The target is a DUF4911 domain-containing protein from unclassified Desulfobacteraceae, or possibly one domain of it: METIRKYYRAERKDIGFLRFIFEACDGIAVLTTLDPAQGRVVLCIAPGCESEAEMVLQCTNIRMEEITEGETTWR

The starting binder is a nanobody, numbered sequentially along its chain rather than by an antibody scheme: QVQLVESGGGLVQAGGSLRLSCGASGTFDHIGIMGWYRQASGKQRELVASITLTLRPRYADSVKGRFTISRDNAKNTVYLQMNSLKPEDTAVYYCKASVSYRGEILDYWGQGTQVTVSS

Predicted complex (target, then binder):
């Protein structure tokens, strides 16, 4: 039951596609929007799926900044 | 706008093979999913196979082990290798692509290609 959480900033226009593509990946990860105006999201990754989730992100060529959990609460 | 152009359909005897191709062109940010659906006469259109941009495939149970979907991201082209064909595979096969553009997800369909499997 332990998911791995990774936090990102992405452009608002890309969040919908990122959510869509992870929904198509048979439950390896779920993308949840924390702050749509600031583009802050969390990717909740199933245990053992970290490499596959990273591959999905790389294949999109979407610019994303990995951030810490503490950064999700500030502008 | 995205255009999908299908090729590779035709008439084949049971036990035979066909390879379908579908190329995508036009304006888009990403083609997230490409796939094949089929519609037999008098029936609803059904998913045959789909494949994500990370090359993760899905198959209908009726075609597992006989059909293989693949995708060339550099050419924006999806392929369906159909082996061990049966008369019940007879249908119009449609290419589908789910495409992102400017923050929207849009679905596009090809015009369809007929596959006929004779006894």

All structures here are modelled, and every effect on binding is computed rather than measured.

The nanobody sits on a largely helical, hydrophobic surface. In CDR1, His30 touches target Phe17, Thr60 and Ile62 and hydrogen-bonds to the Thr60 backbone, while Ile33 meets Phe20 and Ala24. In CDR2, Leu53 lies against target Ile21, Cys59 and Thr60, and Thr54 against Val56 and Cys59. Binder Arg56 reaches the target's Cys25 and forms salt bridges with its Asp26 and Glu52. From CDR3, Ser98, Ser100 and Ile105 cover target Phe17 and Phe20. Each variant edits the binder and is compared with the reference, the best design so far.

What does Leu55→Ile do to binding? It strengthens predicted binding, and this variant becomes the reference. The CDR2 leucine has no stable contact, whereas isoleucine settles against target Met55, Val56 and Cys59. Its branched shape probably suits this nonpolar patch, enough to outweigh the loss of binder Thr54's packing and His30's hydrogen bond.

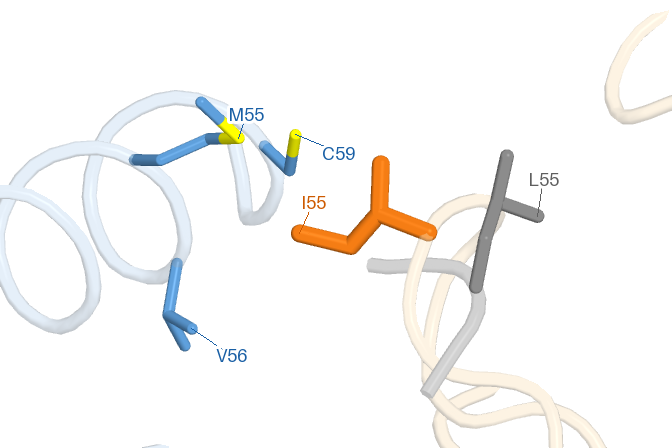
Leu55→Ile beside target Met55, Val56 and Cys59, with the old side chain gray, the new one orange and target residues blue. Here and below, any dashes link polar atoms that lie close in one sampled model; the text follows the consensus of the predictions, so the two can differ.

How, does Thr52→Val change binding? It boosts it in the model, and the edit is kept. Threonine in this CDR2 position touches target Ile21, and valine adds Ala24. Trading a hydroxyl for a methyl at similar size likely makes a better match for these hydrophobic neighbours.

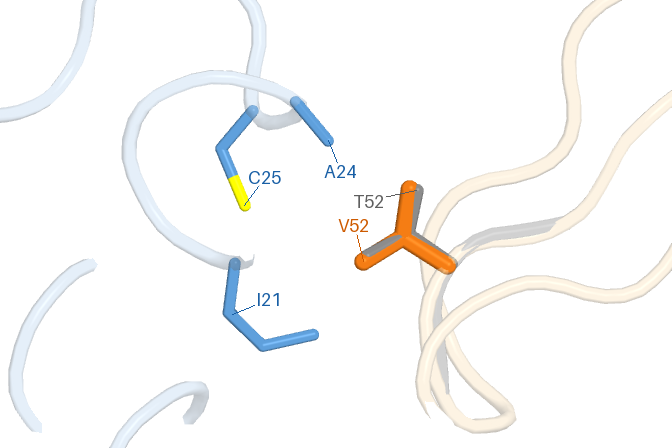
Thr52→Val with target Ile21, Ala24 and Cys25.

Does Ser100→Ile make this binder stickier? No, it is predicted to be far less sticky, and serine stays. Serine rests on target Phe17, but with isoleucine the complex cannot be modelled reliably. A branched side chain may crowd this part of CDR3, though there are no contacts to confirm that.

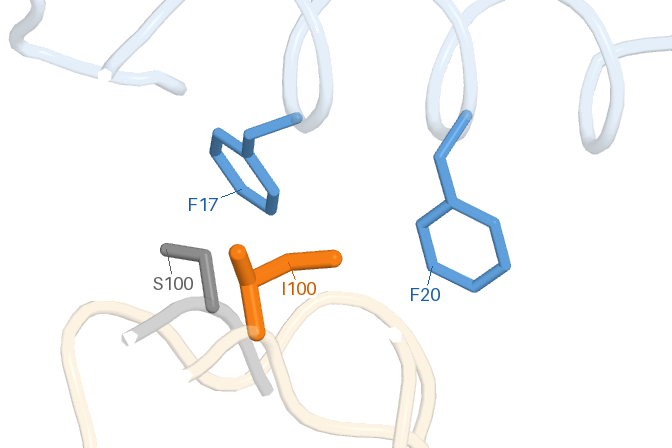
Ser100→Ile with target Phe17 and Phe20.

Should I expect Ile105→Ser to leave binding intact, or change it? Expect a large change for the worse, so the edit is dropped. Isoleucine spans target Phe17 and Phe20, while serine reaches only Phe20. A small polar group presumably covers these aromatic rings poorly.

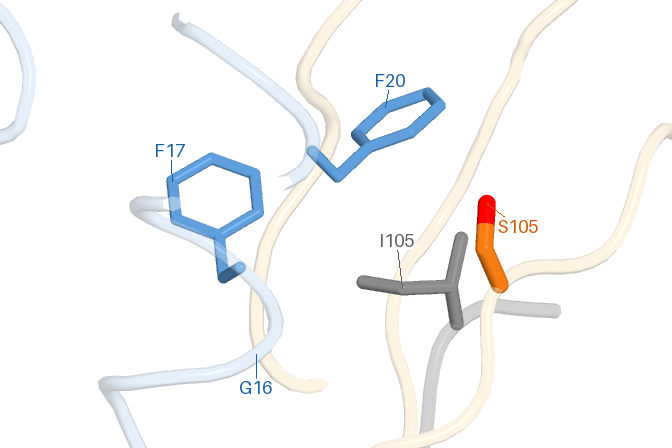
Ile105→Ser with target Gly16, Phe17 and Phe20.

What happens if we go with Leu53→Val/Ile55→Phe/Ser100→Trp? Predicted binding gets much weaker, and the reference stands. Val53 loses target Thr60, and Phe55 trades Cys59 for Glu52. Trp100 keeps Phe17, adds Gly16 and hydrogen-bonds to the Lys13 backbone. Elsewhere, binder Arg56 leaves Cys25 and Ile105 leaves Phe17. The new bulk may shift the fit, but no single edit can be blamed.

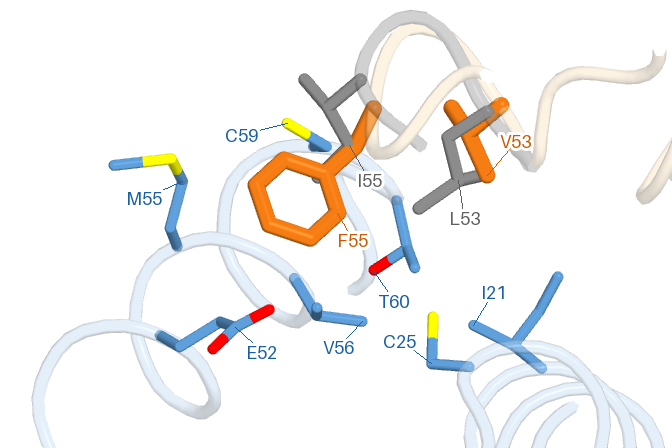
Leu53→Val/Ile55→Phe with target Ile21, Glu52, Met55, Val56, Cys59 and Thr60.

Is Ile31→Val/Leu53→Ile/Arg56→His harmful or helpful? Very harmful, by the prediction, and none of it is retained. Position 31 only grazes target Phe17 either way, and Ile53 keeps leucine's partners. His56 stays on target Cys25 but replaces the salt bridge to Glu52 with packing and a hydrogen bond, while binder Ile55 loses Met55. These modest shifts do not explain so large a drop.

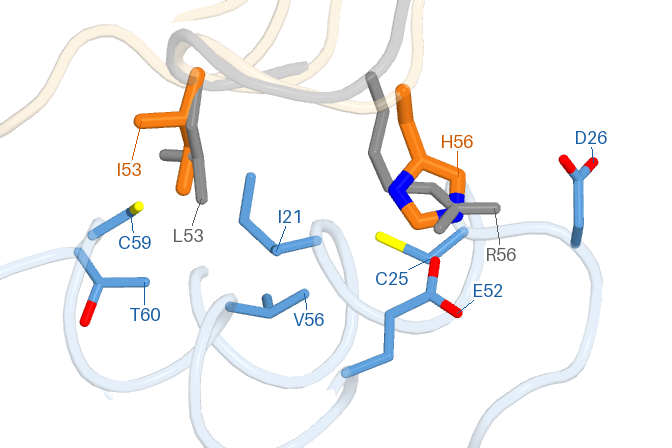
Leu53→Ile/Arg56→His with target Ile21, Cys25, Glu52, Cys59 and Thr60.

What does Gly32→Ala/Val52→Leu/Arg58→Tyr do to binding? It weakens computed binding, so the reference is unchanged. Glycine in CDR1 just brushes target Phe17 and Ile21, whereas alanine presses on Phe17 and Phe20. Leu52 keeps valine's partners, and Tyr58 loses arginine's faint contact with target Asp26. Binder Ile33 also loses Ala24, and Ile55 loses Met55, perhaps because the larger residues at 32 and 52 nudge their neighbours away.

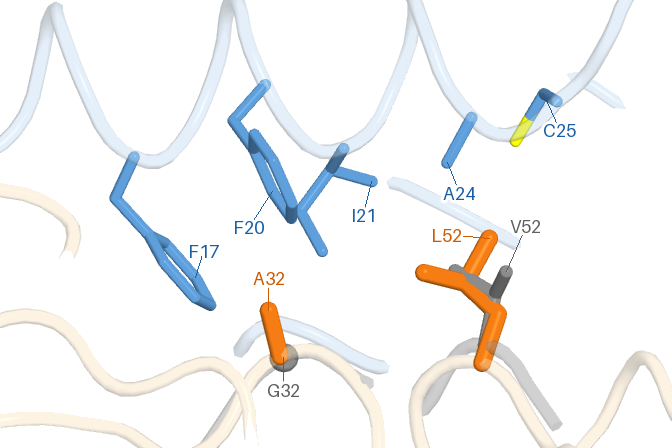
Gly32→Ala/Val52→Leu with target Phe17, Phe20, Ile21 and Ala24.

How does Leu53→Asp change binding? It erodes predicted binding severely and is discarded. Of leucine's target partners, Ile21, Cys59 and Thr60, aspartate keeps only Cys59. A short, charged side chain probably both underfills this mostly nonpolar site and is costly to bury there.

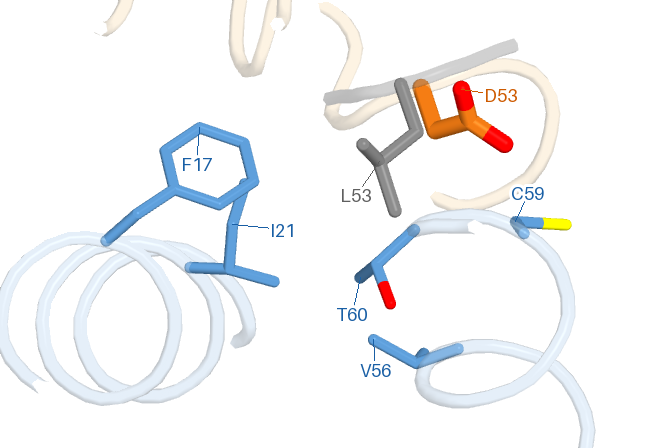
Leu53→Asp with target Ile21, Cys59 and Thr60.

Does Ile55→Gln make the binder stickier? No, it is less sticky in the model, and isoleucine remains. Glutamine holds on to target Cys59 but gives up Met55 and Val56. Its flexible, polar side chain seems a poor substitute for compact hydrophobic packing.

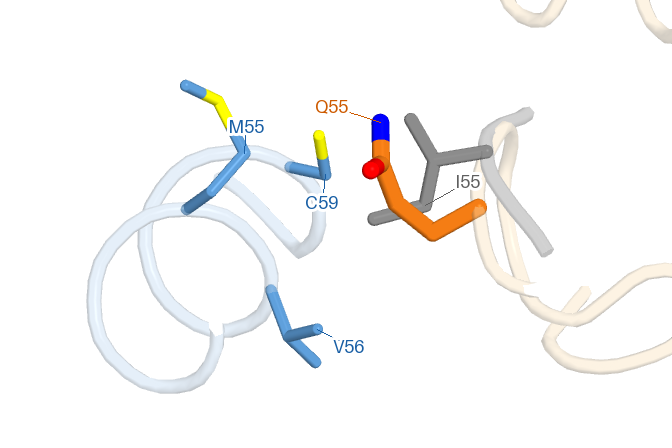
Ile55→Gln with target Met55, Val56 and Cys59.

Should I expect Leu53→Val alone to leave binding intact, or change it? Expect a change for the worse, which leaves leucine in place. Valine touches target Cys59 but no longer Ile21 or Thr60. It is still hydrophobic, so the likely problem is its shorter reach.

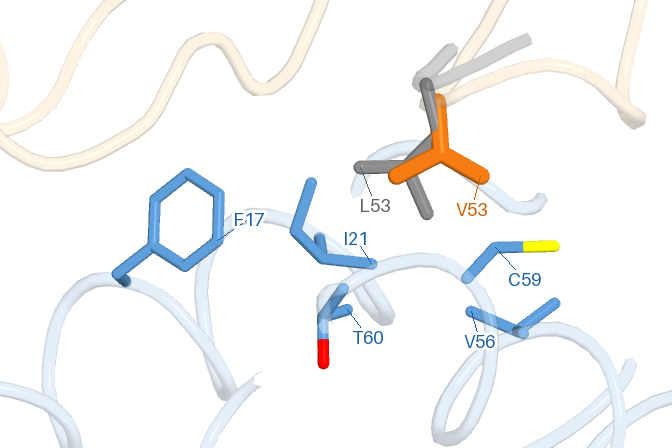
Leu53→Val with target Ile21, Cys59 and Thr60.

What happens if we go with Leu53→Met? Modelled binding gets weaker, and the edit is set aside. Methionine keeps target Ile21 and Cys59 and gains Phe17, but loses Thr60. Being long and nonpolar is apparently not enough, and leucine's forked end may fill the site better.

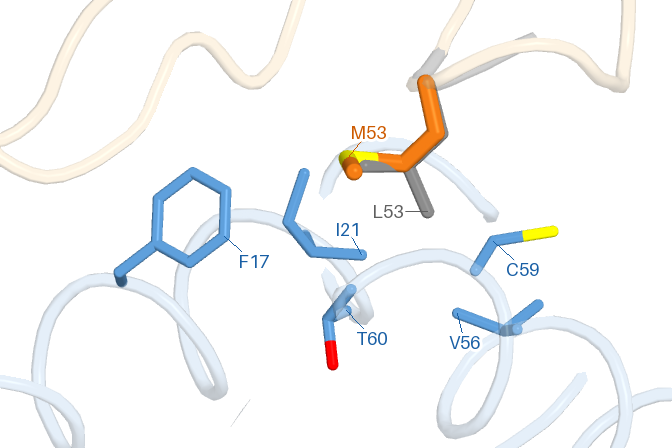
Leu53→Met with target Phe17, Ile21, Cys59 and Thr60.

Is His30→Arg/Ile33→Val/Arg102→Asn harmful or helpful? Helpful, according to the prediction, and this variant becomes the reference. Arg30 keeps histidine's packing on target Phe17 and Ile62 and restores the hydrogen bond to the Thr60 backbone. Val33 retains Phe20 but loses Ala24, and position 102 in CDR3 has no lasting contact before or after. The regained bond is a plausible contributor, but the edits come together and none can claim the gain.

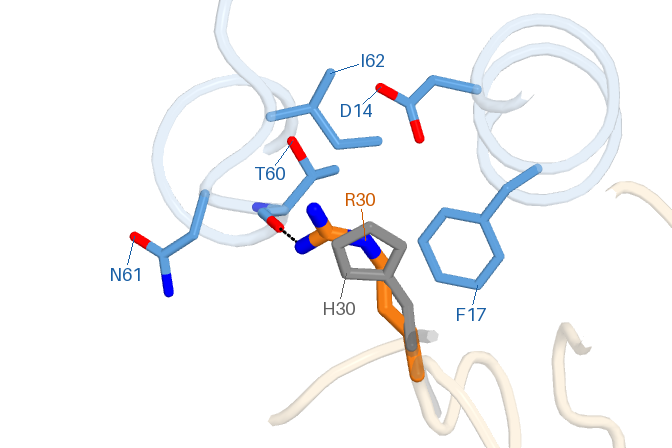
His30→Arg with target Phe17, Thr60 and Ile62.

What does Val33→Glu/Gly103→Trp/Ile105→Val do to binding? It greatly weakens predicted binding and is not carried forward. Glu33 merely skims target Phe20 and Ala24, where valine sits firmly on Phe20, and Val105 loses Phe17. Trp103 exchanges glycine's slight touch of target Lys13 for packing on Ile15 and Arg19, and binder Arg56 gains a hydrogen bond to the Asp26 backbone. These additions may not repay the poorer cover over the phenylalanines.

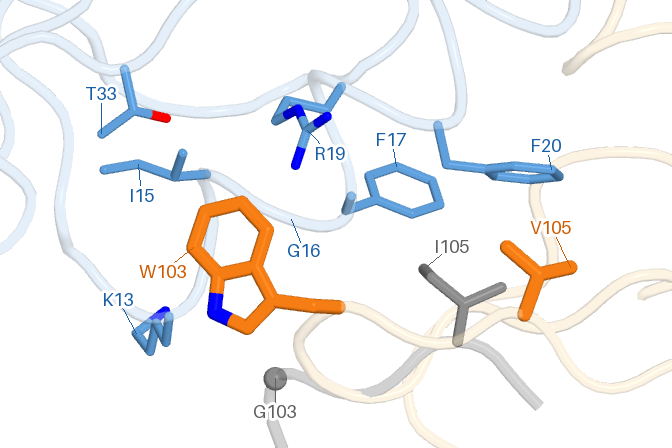
Gly103→Trp/Ile105→Val with target Lys13, Ile15, Phe17, Arg19 and Phe20.

How does Arg56→Met change binding? It leaves computed binding about as it is, and arginine stays. Methionine preserves the packing on target Cys25 but cannot form the salt bridge with Glu52. This suggests the charge pair adds little overall, or that methionine's nonpolar chain makes up for it.

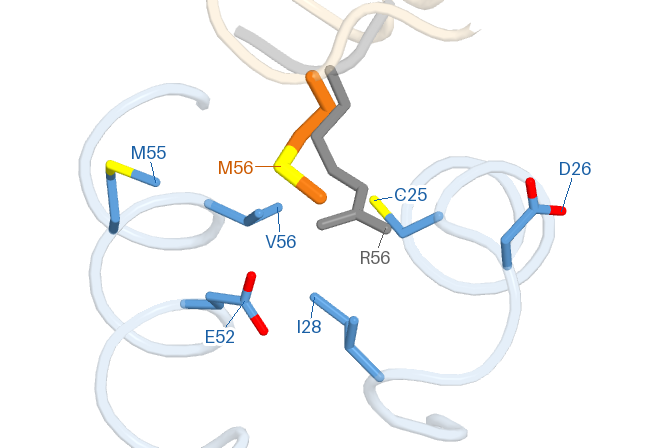
Arg56→Met with target Cys25 and Glu52.

Does Arg58→Lys make the binder stickier? No, it is predicted to be about equally sticky, so the reference holds. By this stage Arg58 in CDR2 forms a salt bridge with target Asp26, and lysine does the same. Either positive side chain appears to serve.

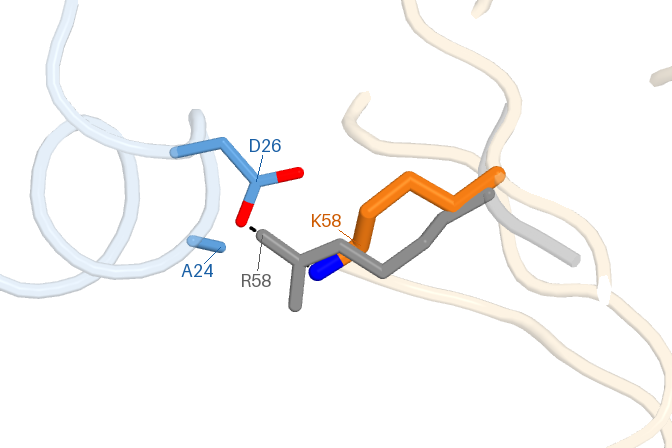
Arg58→Lys with target Ala24 and Asp26.

Should I expect Gly32→Val to leave binding intact, or change it? Expect it to be much worse, and glycine is retained. Glycine lies lightly against target Phe17 and Ile21, and valine yields no dependable model of the complex. There may be too little room, or the loop may need glycine's flexibility.

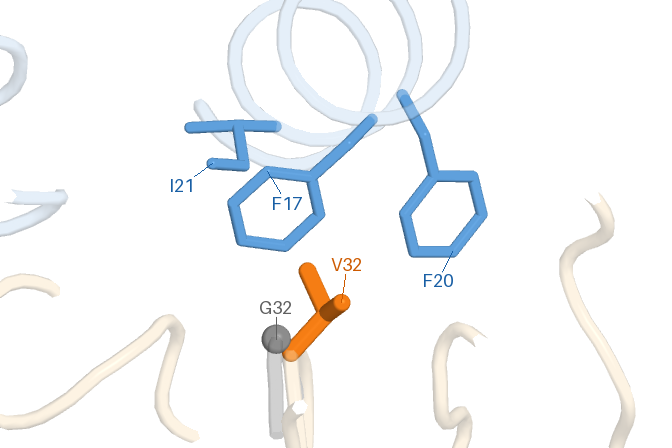
Gly32→Val with target Phe17, Phe20 and Ile21.

The best design overall carries His30→Arg/Ile33→Val/Thr52→Val/Leu55→Ile/Arg102→Asn. It is predicted to bind far better than the start, with moderate confidence in its modelled interface.

Its sequence is: QVQLVESGGGLVQAGGSLRLSCGASGTFDRIGVMGWYRQASGKQRELVASIVLTIRPRYADSVKGRFTISRDNAKNTVYLQMNSLKPEDTAVYYCKASVSYNGEILDYWGQGTQVTVSS

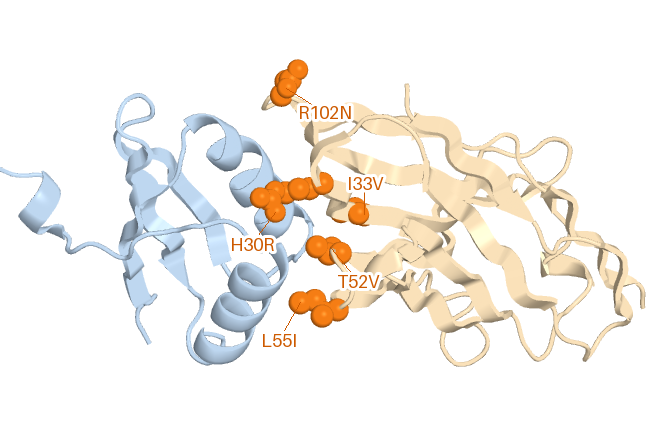
The whole final complex, with the target pale blue, the binder pale orange and side chains that differ from the start as orange spheres.

For this target, the predictions favor closely fitted hydrophobic side chains. In binder CDR2, that means valine at 52 against target Ile21, Ala24 and Cys25, leucine at 53 against Phe17, Ile21, Cys59 and Thr60, and isoleucine at 55 against Met55, Val56 and Cys59. The target's Phe17 and Phe20 are best served by binder Ile105, alongside Val33 and the small Ser98 and Ser100.

Around that core, binder Arg30 offers packing and a hydrogen bond to the target backbone, though its own contribution is not isolated. Binder position 56 accepts arginine or methionine against target Cys25, and position 58 accepts arginine or lysine opposite Asp26.

The predictions argue against polar replacements at binder positions 53, 55 and 105, against shortening or straightening Leu53, and against putting branched side chains in place of Gly32 or Ser100.